# A nanobody against a Bacteroidota carboxypeptidase-like regulatory domain-containing protein

Target sequence: MKKRIATLILLATVYSVSLLAGNETKNSGPESAASSTLSMVVKDKLTGEPLAGVLITIGEIGAKAYTNLDGTCQMYNIPAGKYNISTSYVSYTEKILKEIKVSAGEPASIEIDLTPAR

Starting nanobody (numbered sequentially, like the target): QVQLVESGGGLVQAGGSLRLSCAASGSIGTMYVMGWYRQAPGKQRDFLAVIKLDGSTQYADSVKGRFTISRDNAKNTAYLQMNSLKVEDTAVYYCAARGRGPGSRSYWGQGTQVTVSS

All structures and binding effects described here were computed, and none was measured in a laboratory.

## The CDR loops at the target's Glu49 and Val90

With threonine 57 to phenylalanine (CDR2) and arginine 98 to valine (CDR3) in place, predicted binding fell sharply in trial 1. Thr57 had only grazed the target's Val90, but Arg98 had formed a salt bridge with its Glu49 and lain against its Pro50 and Leu69. Valine has neither that reach nor that charge, a plausible cause, though the variant could not be placed reliably. The starting nanobody remained the working design.

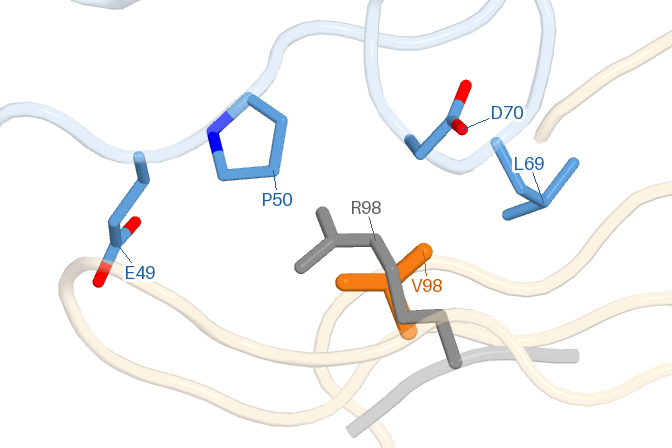
Arginine 98 to valine near target Glu49, Pro50 and Leu69, with the old side chain gray, the new one orange and target residues blue. In every panel, a dashed line is a polar contact in that particular model; only those that persist from model to model count as bonds in the text.

Trial 2 combined tyrosine 32 to lysine (CDR1) with arginine 98 to lysine and glycine 99 to aspartate (CDR3), and the variant was predicted to bind much worse. Lys98 kept contact with the target's Leu69 but lost its Glu49 and Pro50. Lys32 hardly reached Glu49, where tyrosine had rested, Asp99 found no partner, and the backbone of the binder's Gly101 lost its hydrogen bond to Glu49. Positive charge alone was apparently not enough, and the mutations were dropped.

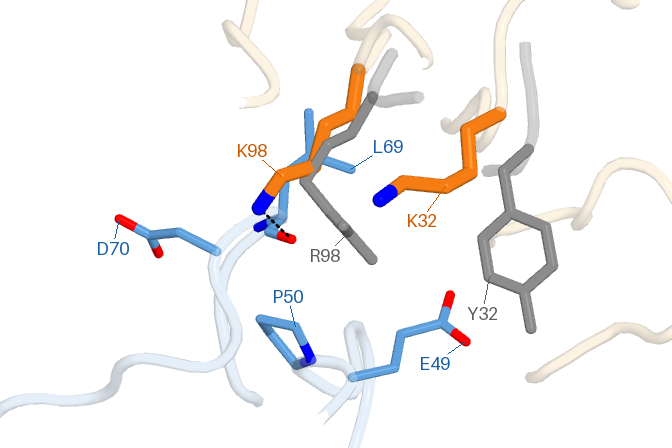
Arginine 98 to lysine and tyrosine 32 to lysine, with target Glu49, Pro50 and Leu69.

In trial 3, with serine 56 to aspartate and threonine 57 to serine (CDR2) plus glycine 101 to arginine (CDR3), the predicted interaction benefited. Where Ser56 had no lasting contact, Asp56 met the target's Val90 and hydrogen-bonded to its Ser91, whose hydroxyl suits a carboxylate. Ser57 stayed peripheral, and Arg101 gave up glycine's backbone bond to the target's Glu49. That glutamate instead gained a hydrogen bond from the binder's Tyr32 and a salt bridge from its Lys52, while the binder's Gln58 bonded to the backbone of target Ser88. The mutations shared the credit and together entered the working design.

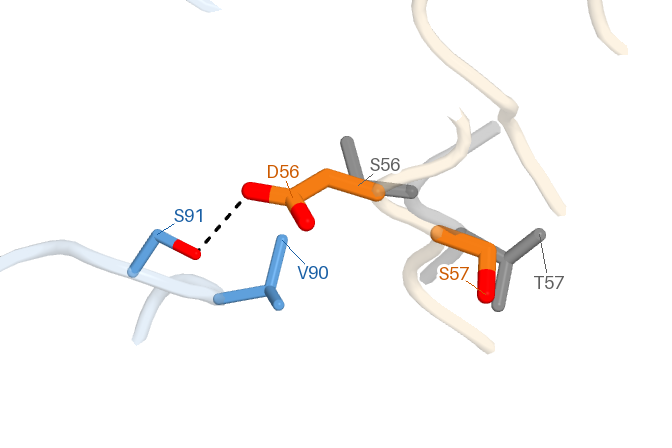
Serine 56 to aspartate and threonine 57 to serine, with target Val90 and Ser91.

Grafting valine 50 to methionine (CDR2) and arginine 98 to phenylalanine (CDR3) onto the working design in trial 4 greatly loosened its predicted grip. Val50 had sat against the target's Ala52, and Arg98 against its Pro50 and Leu69. A longer chain or a rigid ring may not have fitted, but no dependable pose emerged to show it. Neither was kept.

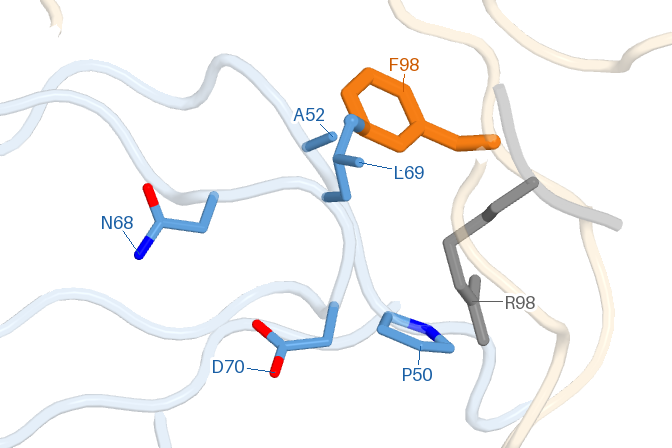
Arginine 98 to phenylalanine, with target Pro50, Leu69 and Asp70.

With valine 50 to leucine and serine 57 to threonine in CDR2, predicted binding dropped steeply in trial 5, and the pair was discarded. The pose was again uncertain. Leucine, like methionine, is larger than valine, suggesting limited room against the target's Ala52, although restoring threonine near its Val90 may also have mattered.

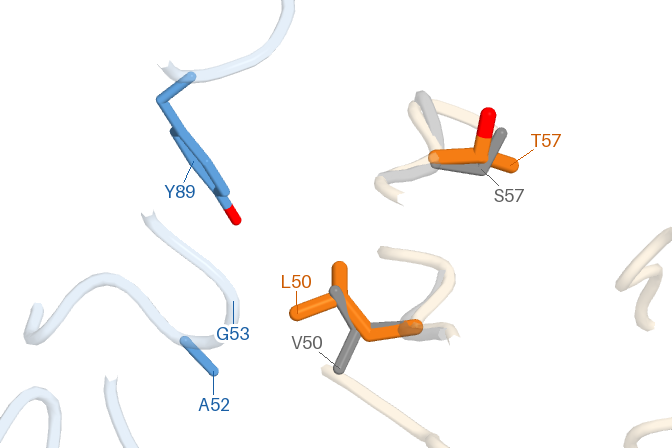
Valine 50 to leucine and serine 57 to threonine, laid onto the earlier design's pose, with target Ala52, Gly53 and Tyr89.

## CDR1 and the target's Glu49 loop

Trial 6 brought tyrosine 32 to glutamate (CDR1), arginine 100 to tryptophan and proline 102 to arginine (CDR3), and this rejected variant was predicted to bind far worse. Glu32 replaced a hydrogen bond to the target's Glu49 with a probably repulsive like charge, and the binder's Lys52 lost its salt bridge there. Trp100 remained as marginal as the arginine, while Arg102 gave up proline's contact with the target's Pro50.

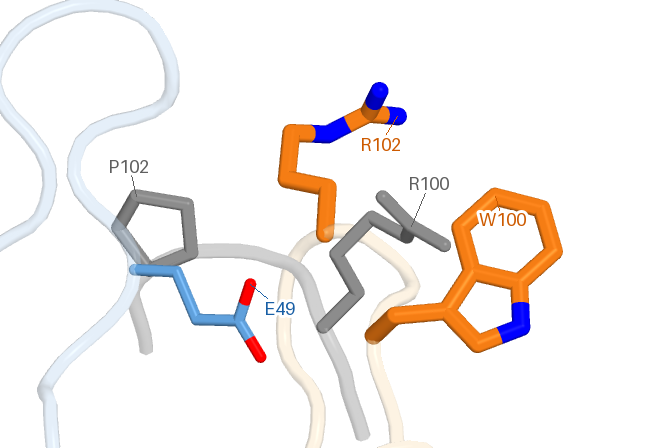
Proline 102 to arginine and arginine 100 to tryptophan near target Glu49, with the old binder laid onto the new pose.

With valine 33 to phenylalanine (CDR1) and aspartate 56 to isoleucine (CDR2), the modelled interaction suffered badly in trial 7. Val33 had touched the target's Leu69, whereas the larger ring lay against its Glu49 and Ala52. Ile56 reached the target's Val90 and Ser91, but its hydrocarbon side chain could not keep the hydrogen bond to Ser91. Either change could explain the loss, and both were dropped.

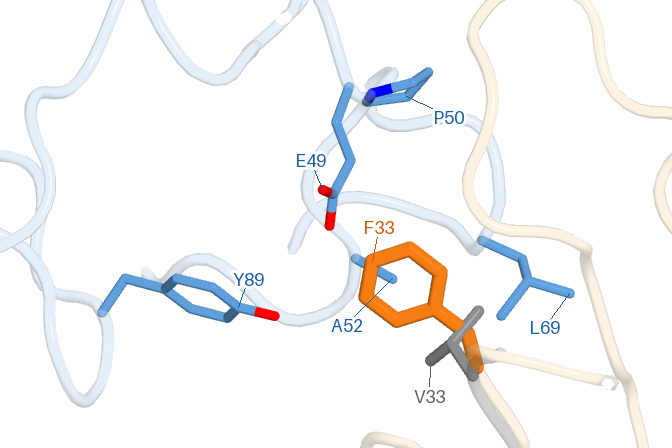
Valine 33 to phenylalanine, with target Glu49, Ala52 and Leu69.

Adding tyrosine 32 to aspartate and valine 33 to histidine in CDR1 loosened the predicted grip in trial 8, so neither stayed. Asp32 put negative charge beside the target's Glu49, and the bridge from the binder's Lys52 vanished. His33 hydrogen-bonded to Glu49 and touched the target's Ala52 instead of its Leu69, while the binder's Ser106 bonded to target Asp70. The new bonds apparently did not make up for the losses.

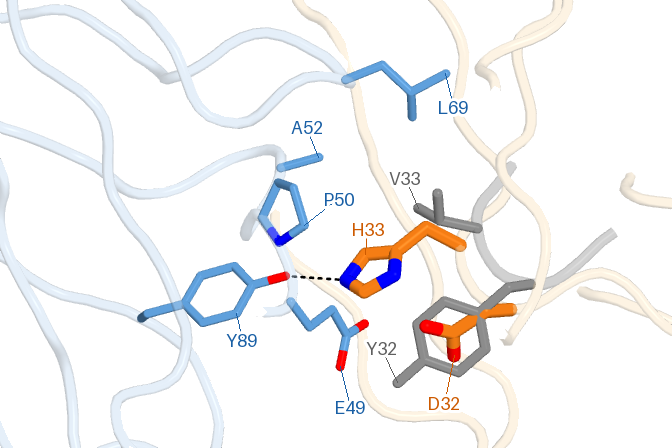
Valine 33 to histidine and tyrosine 32 to aspartate, with target Glu49, Ala52 and Leu69.

With lysine 52 to phenylalanine (CDR2) and arginine 98 to lysine (CDR3), predicted binding fell a long way in trial 9. Phe52 could not bridge to the target's Glu49 and merely brushed its Ala52 and Tyr89. Lys98 contacted the target's Leu69 and Asp70 but left its Pro50. The pose shifted and the binder's Tyr32 no longer rested against Glu49, so the damage probably spread beyond the mutated sites. The working design stood.

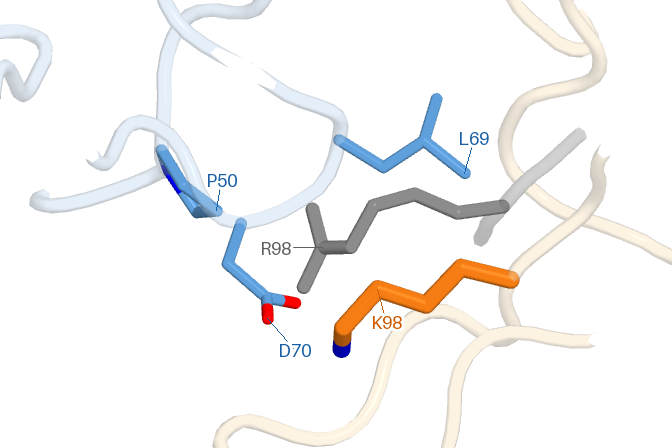
Arginine 98 to lysine, with target Pro50, Leu69 and Asp70.

Trial 10 joined tyrosine 32 to lysine (CDR1), aspartate 56 to glutamate (CDR2) and alanine 96 to leucine (CDR3), giving a variant expected to bind much worse. Lys32 formed a salt bridge with the target's Glu49, but the binder's Lys52 lost its own. Glu56 kept the bond to target Ser91 without touching Val90, and Leu96 met target Leu69 as alanine had. The pose shifted, perhaps to accommodate the changed side chains, separating the binder's Gln58 from target Ser88 and its Asp61 from target Lys64. None was retained.

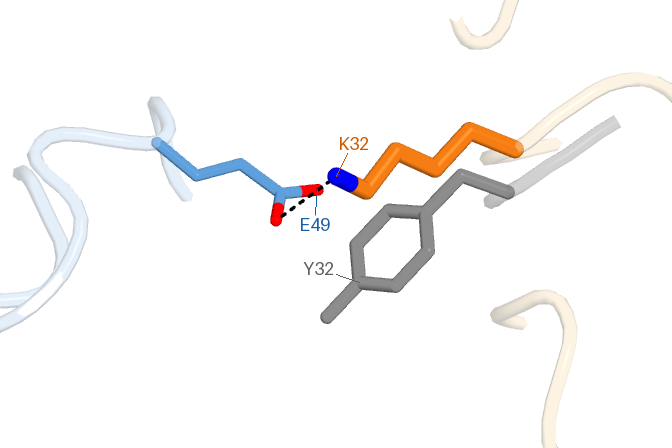
Tyrosine 32 to lysine, with target Glu49.

## The CDR3 base and the CDR2 flank

With alanine 96 to serine, alanine 97 to proline and arginine 98 to tyrosine in CDR3, the predicted interaction suffered heavily in trial 11, and all were dropped. The original stretch had lined the target's Leu69, with Arg98 also against its Pro50. The variant had no trustworthy pose, leaving added polarity, a constrained backbone and the lost arginine all as possible causes.

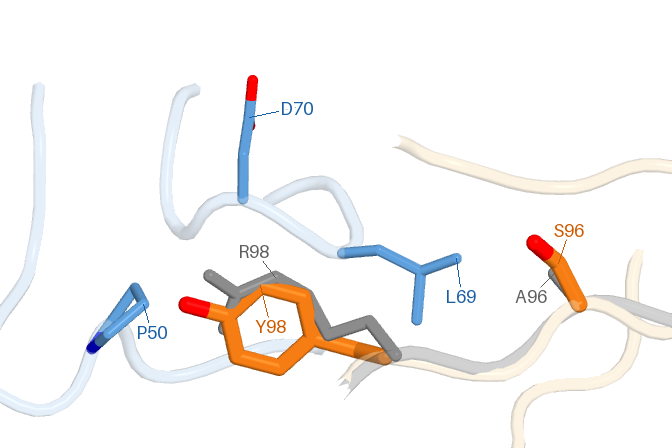
Arginine 98 to tyrosine and alanine 96 to serine, laid onto the earlier design's pose, with target Pro50, Leu69 and Asp70.

Grafting on tyrosine 59 to phenylalanine (CDR2) and glycine 103 to alanine (CDR3) improved the predicted grip in trial 12, and both joined the working design. Either ring at 59 only skimmed the target's Tyr66, and neither residue at 103 held a steady contact. These contacts did not explain the gain, though alanine may have made the loop less flexible.

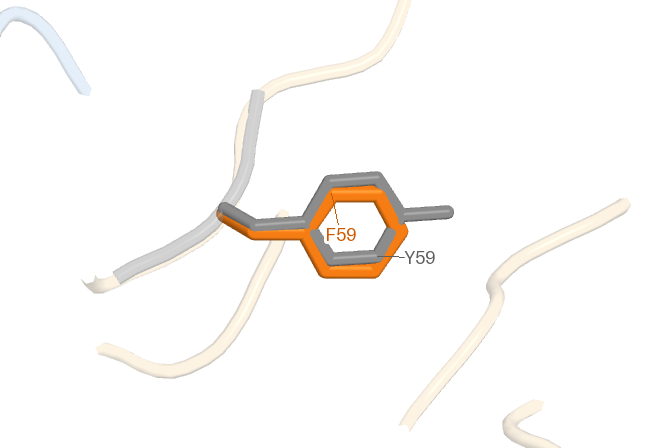
Tyrosine 59 to phenylalanine, with the old binder laid onto the new pose and no target residue close enough to draw.

With tyrosine 32 to asparagine (CDR1), aspartate 56 to glutamate (CDR2) and serine 106 to lysine (CDR3), predicted binding fell in trial 13. Asn32 still hydrogen-bonded to the target's Glu49 but lacked the ring's broader contact, a possible cause. Glu56 preserved the contacts with target Val90 and Ser91, and Lys106 stayed against target Leu69 while adding a salt bridge to Asp70. Despite that bridge, the set was not carried forward.

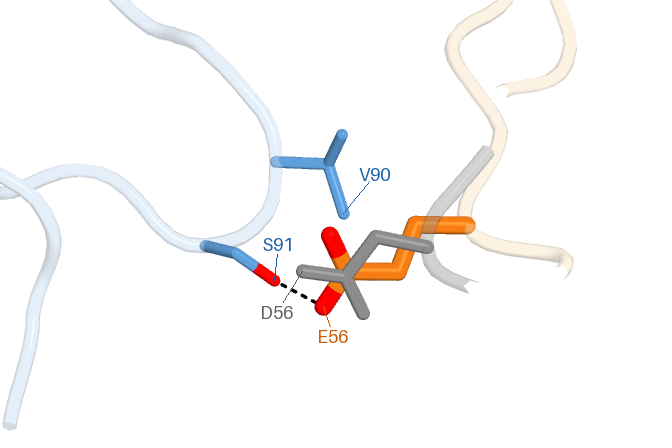
Aspartate 56 to glutamate, with target Val90 and Ser91.

Trial 14 reverted aspartate 56 to serine and serine 57 to threonine in CDR2, and the variant was predicted to bind far worse. Ser56 lost hold of the target's Val90 and Ser91, while Thr57 remained marginal. The binder's Tyr37 gained a bond to the backbone of target Leu69, but its Gln58 lost target Ser88 and its Arg100 lost a salt bridge it had by then formed with target Glu49. This supported the value of Asp56 and Ser57 as a pair, and they stayed.

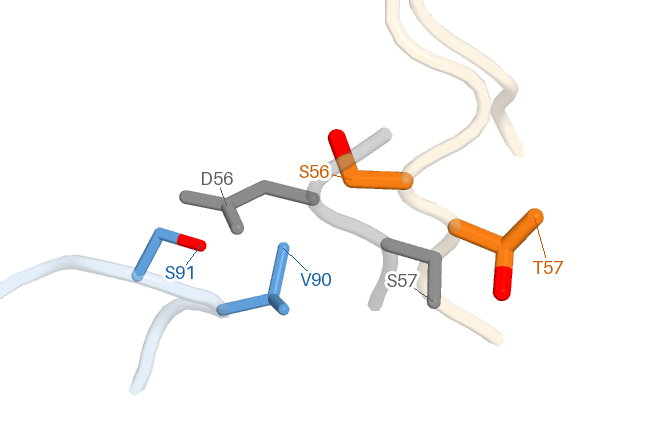
Aspartate 56 to serine and serine 57 to threonine, with target Val90 and Ser91.

## The CDR3 tip and the interface edges

With arginine 100 to serine and proline 102 to aspartate in CDR3, the computed interaction suffered in trial 15. Ser100 gave up the salt bridge to the target's Glu49, and Asp102 lost proline's light touch on its Gly48 and Pro50. The binder's Arg98 gained a bond to the Pro50 backbone, but its Asp56 slipped off target Val90. A more negative loop probably suited the glutamate poorly, and the pair was set aside.

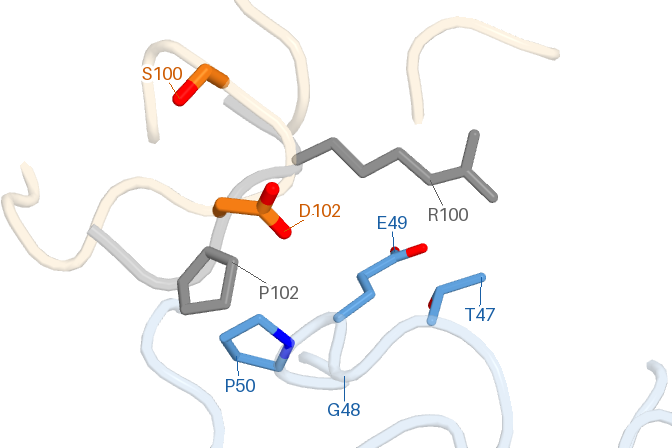
Arginine 100 to serine and proline 102 to aspartate, with target Gly48, Glu49 and Pro50.

Introducing serine 57 to methionine (CDR2) and proline 102 to methionine (CDR3) weakened the predicted grip in trial 16. Met57 came no closer to engaging the target's Val90. Met102 lay more fully against its Gly48 and Pro50, but the binder's Arg100 ceased resting against target Glu49. The extra hydrophobic contact was apparently insufficient, and neither was kept.

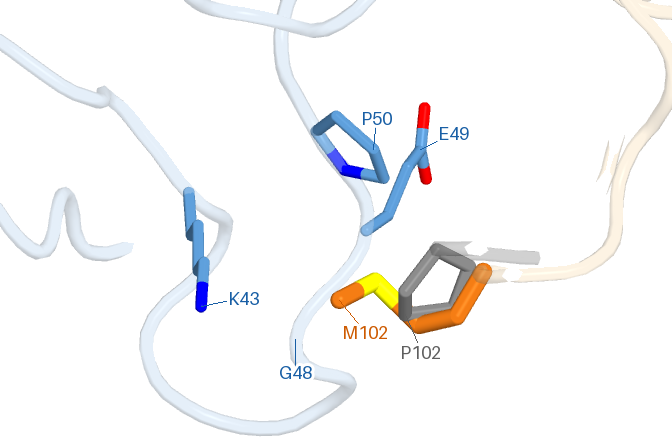
Proline 102 to methionine, with target Gly48, Glu49 and Pro50.

With glycine 99 to proline and proline 102 to serine in CDR3, predicted binding rose in trial 17, giving a new working design. Pro99, like glycine, had no lasting contact, and Ser102 only grazed the target's Pro50. However, the binder's Arg98 gained a hydrogen bond to the Pro50 backbone while easing off target Leu69, and its Arg101 settled against target Glu49 as Arg100 withdrew. Moving the proline probably helped by reshaping the loop.

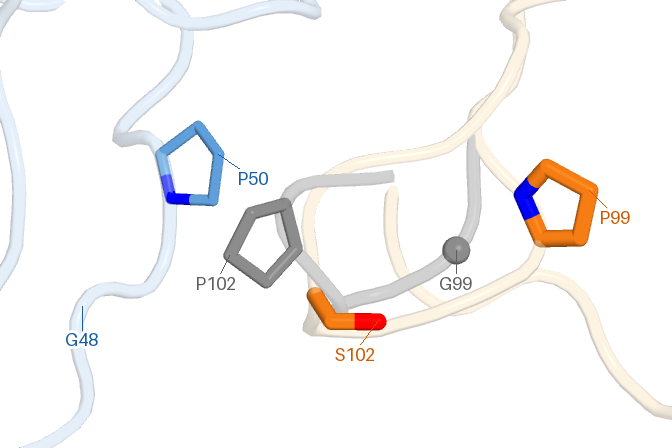
Proline 102 to serine and glycine 99 to proline, with target Gly48 and Pro50.

Trial 18 paired aspartate 56 to proline with glutamine 58 to leucine in CDR2, and the variant was predicted to bind much worse. Gln58 had hydrogen-bonded to the backbone of the target's Gly53, Ser88 and Val90. Leucine touched target Tyr89 and Val90 but had no amide to make those bonds, and Pro56 lost the bond to target Ser91. These losses probably outweighed a new bond from the binder's Tyr37 to the target's Leu69 backbone, and both mutations were dropped.

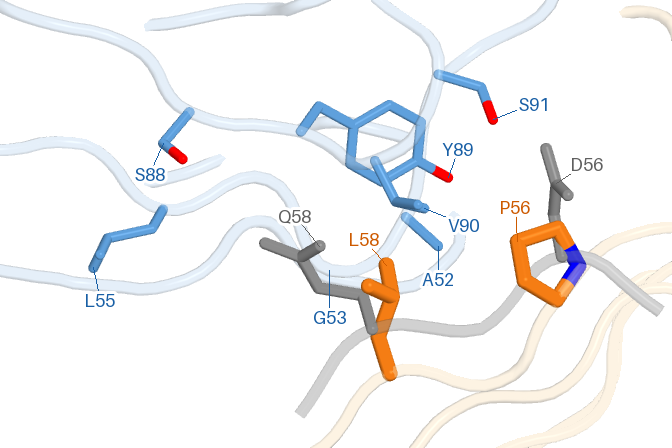
Glutamine 58 to leucine and aspartate 56 to proline, with target Gly53, Ser88, Tyr89, Val90 and Ser91.

With tyrosine 32 to arginine (CDR1) and alanine 103 to methionine (CDR3), the predicted interaction suffered in trial 19. Arg32 swapped tyrosine's hydrogen bond to the target's Glu49 for a salt bridge, and Met103 reached Glu49 and target Pro50, which alanine had only skimmed. The binder's Lys52 and Arg101 both lost contacts with Glu49, suggesting that the newcomers displaced existing partners. The working design was unchanged.

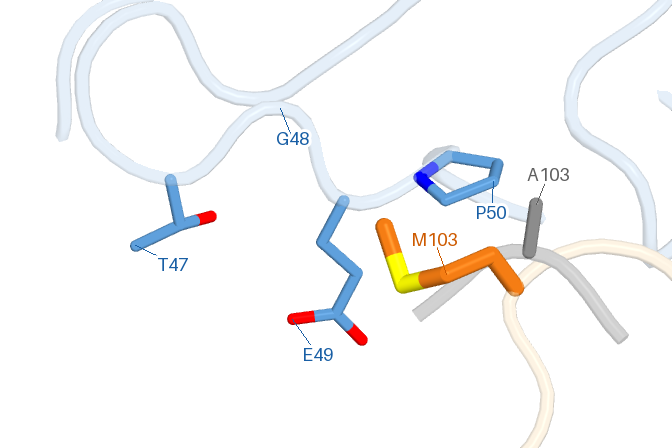
Alanine 103 to methionine, with target Glu49 and Pro50.

## The interface as a whole

The best design came from trial 17 and carried Asp56, Ser57, Phe59, Pro99, Arg101, Ser102 and Ala103. It had a confidently modelled interface and was predicted to bind far better than the starting nanobody.

Final sequence: QVQLVESGGGLVQAGGSLRLSCAASGSIGTMYVMGWYRQAPGKQRDFLAVIKLDGDSQFADSVKGRFTISRDNAKNTAYLQMNSLKVEDTAVYYCAARPRRSASRSYWGQGTQVTVSS

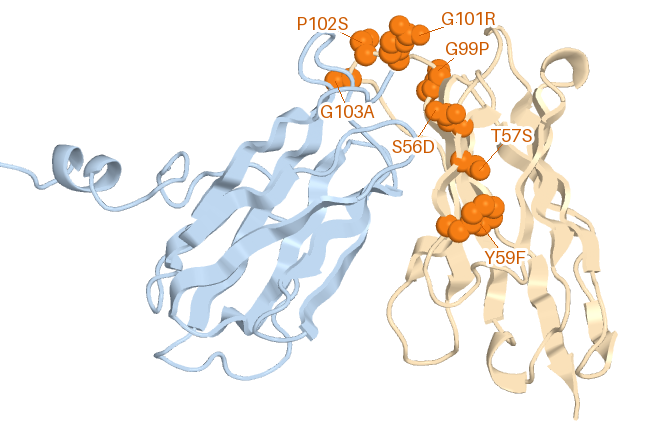
The final complex, with the target pale blue, the binder pale orange and side chains that differ from the start as orange spheres.

The predictions favored surrounding the target's Glu49 with an aromatic hydrogen-bond donor, the binder's Tyr32, and positive charges from Lys52 and Arg101. They also favored arginine at binder position 98, which bonded to the backbone of target Pro50 and Leu69. Every variant replacing Tyr32 or Arg98 fared worse, though always alongside other mutations.

At the target's Ser88 to Ser91 stretch, they favored polar binder residues: aspartate at 56 for Ser91, a small serine at 57, and glutamine at 58 for the exposed backbone. Compact Val50 and Ala96 suited the target's Ala52 and Leu69. The framework, never varied, supplied Tyr37 against target Leu69, Phe47 and Ala60 against target Tyr66, and Asp61 opposite target Lys64.

On the binder, the predictions argued against acids at 32, long cations there that compete with Lys52, extra bulk at 33 or 50, and hydrophobic replacements for the polar residues at 52, 56 and 58.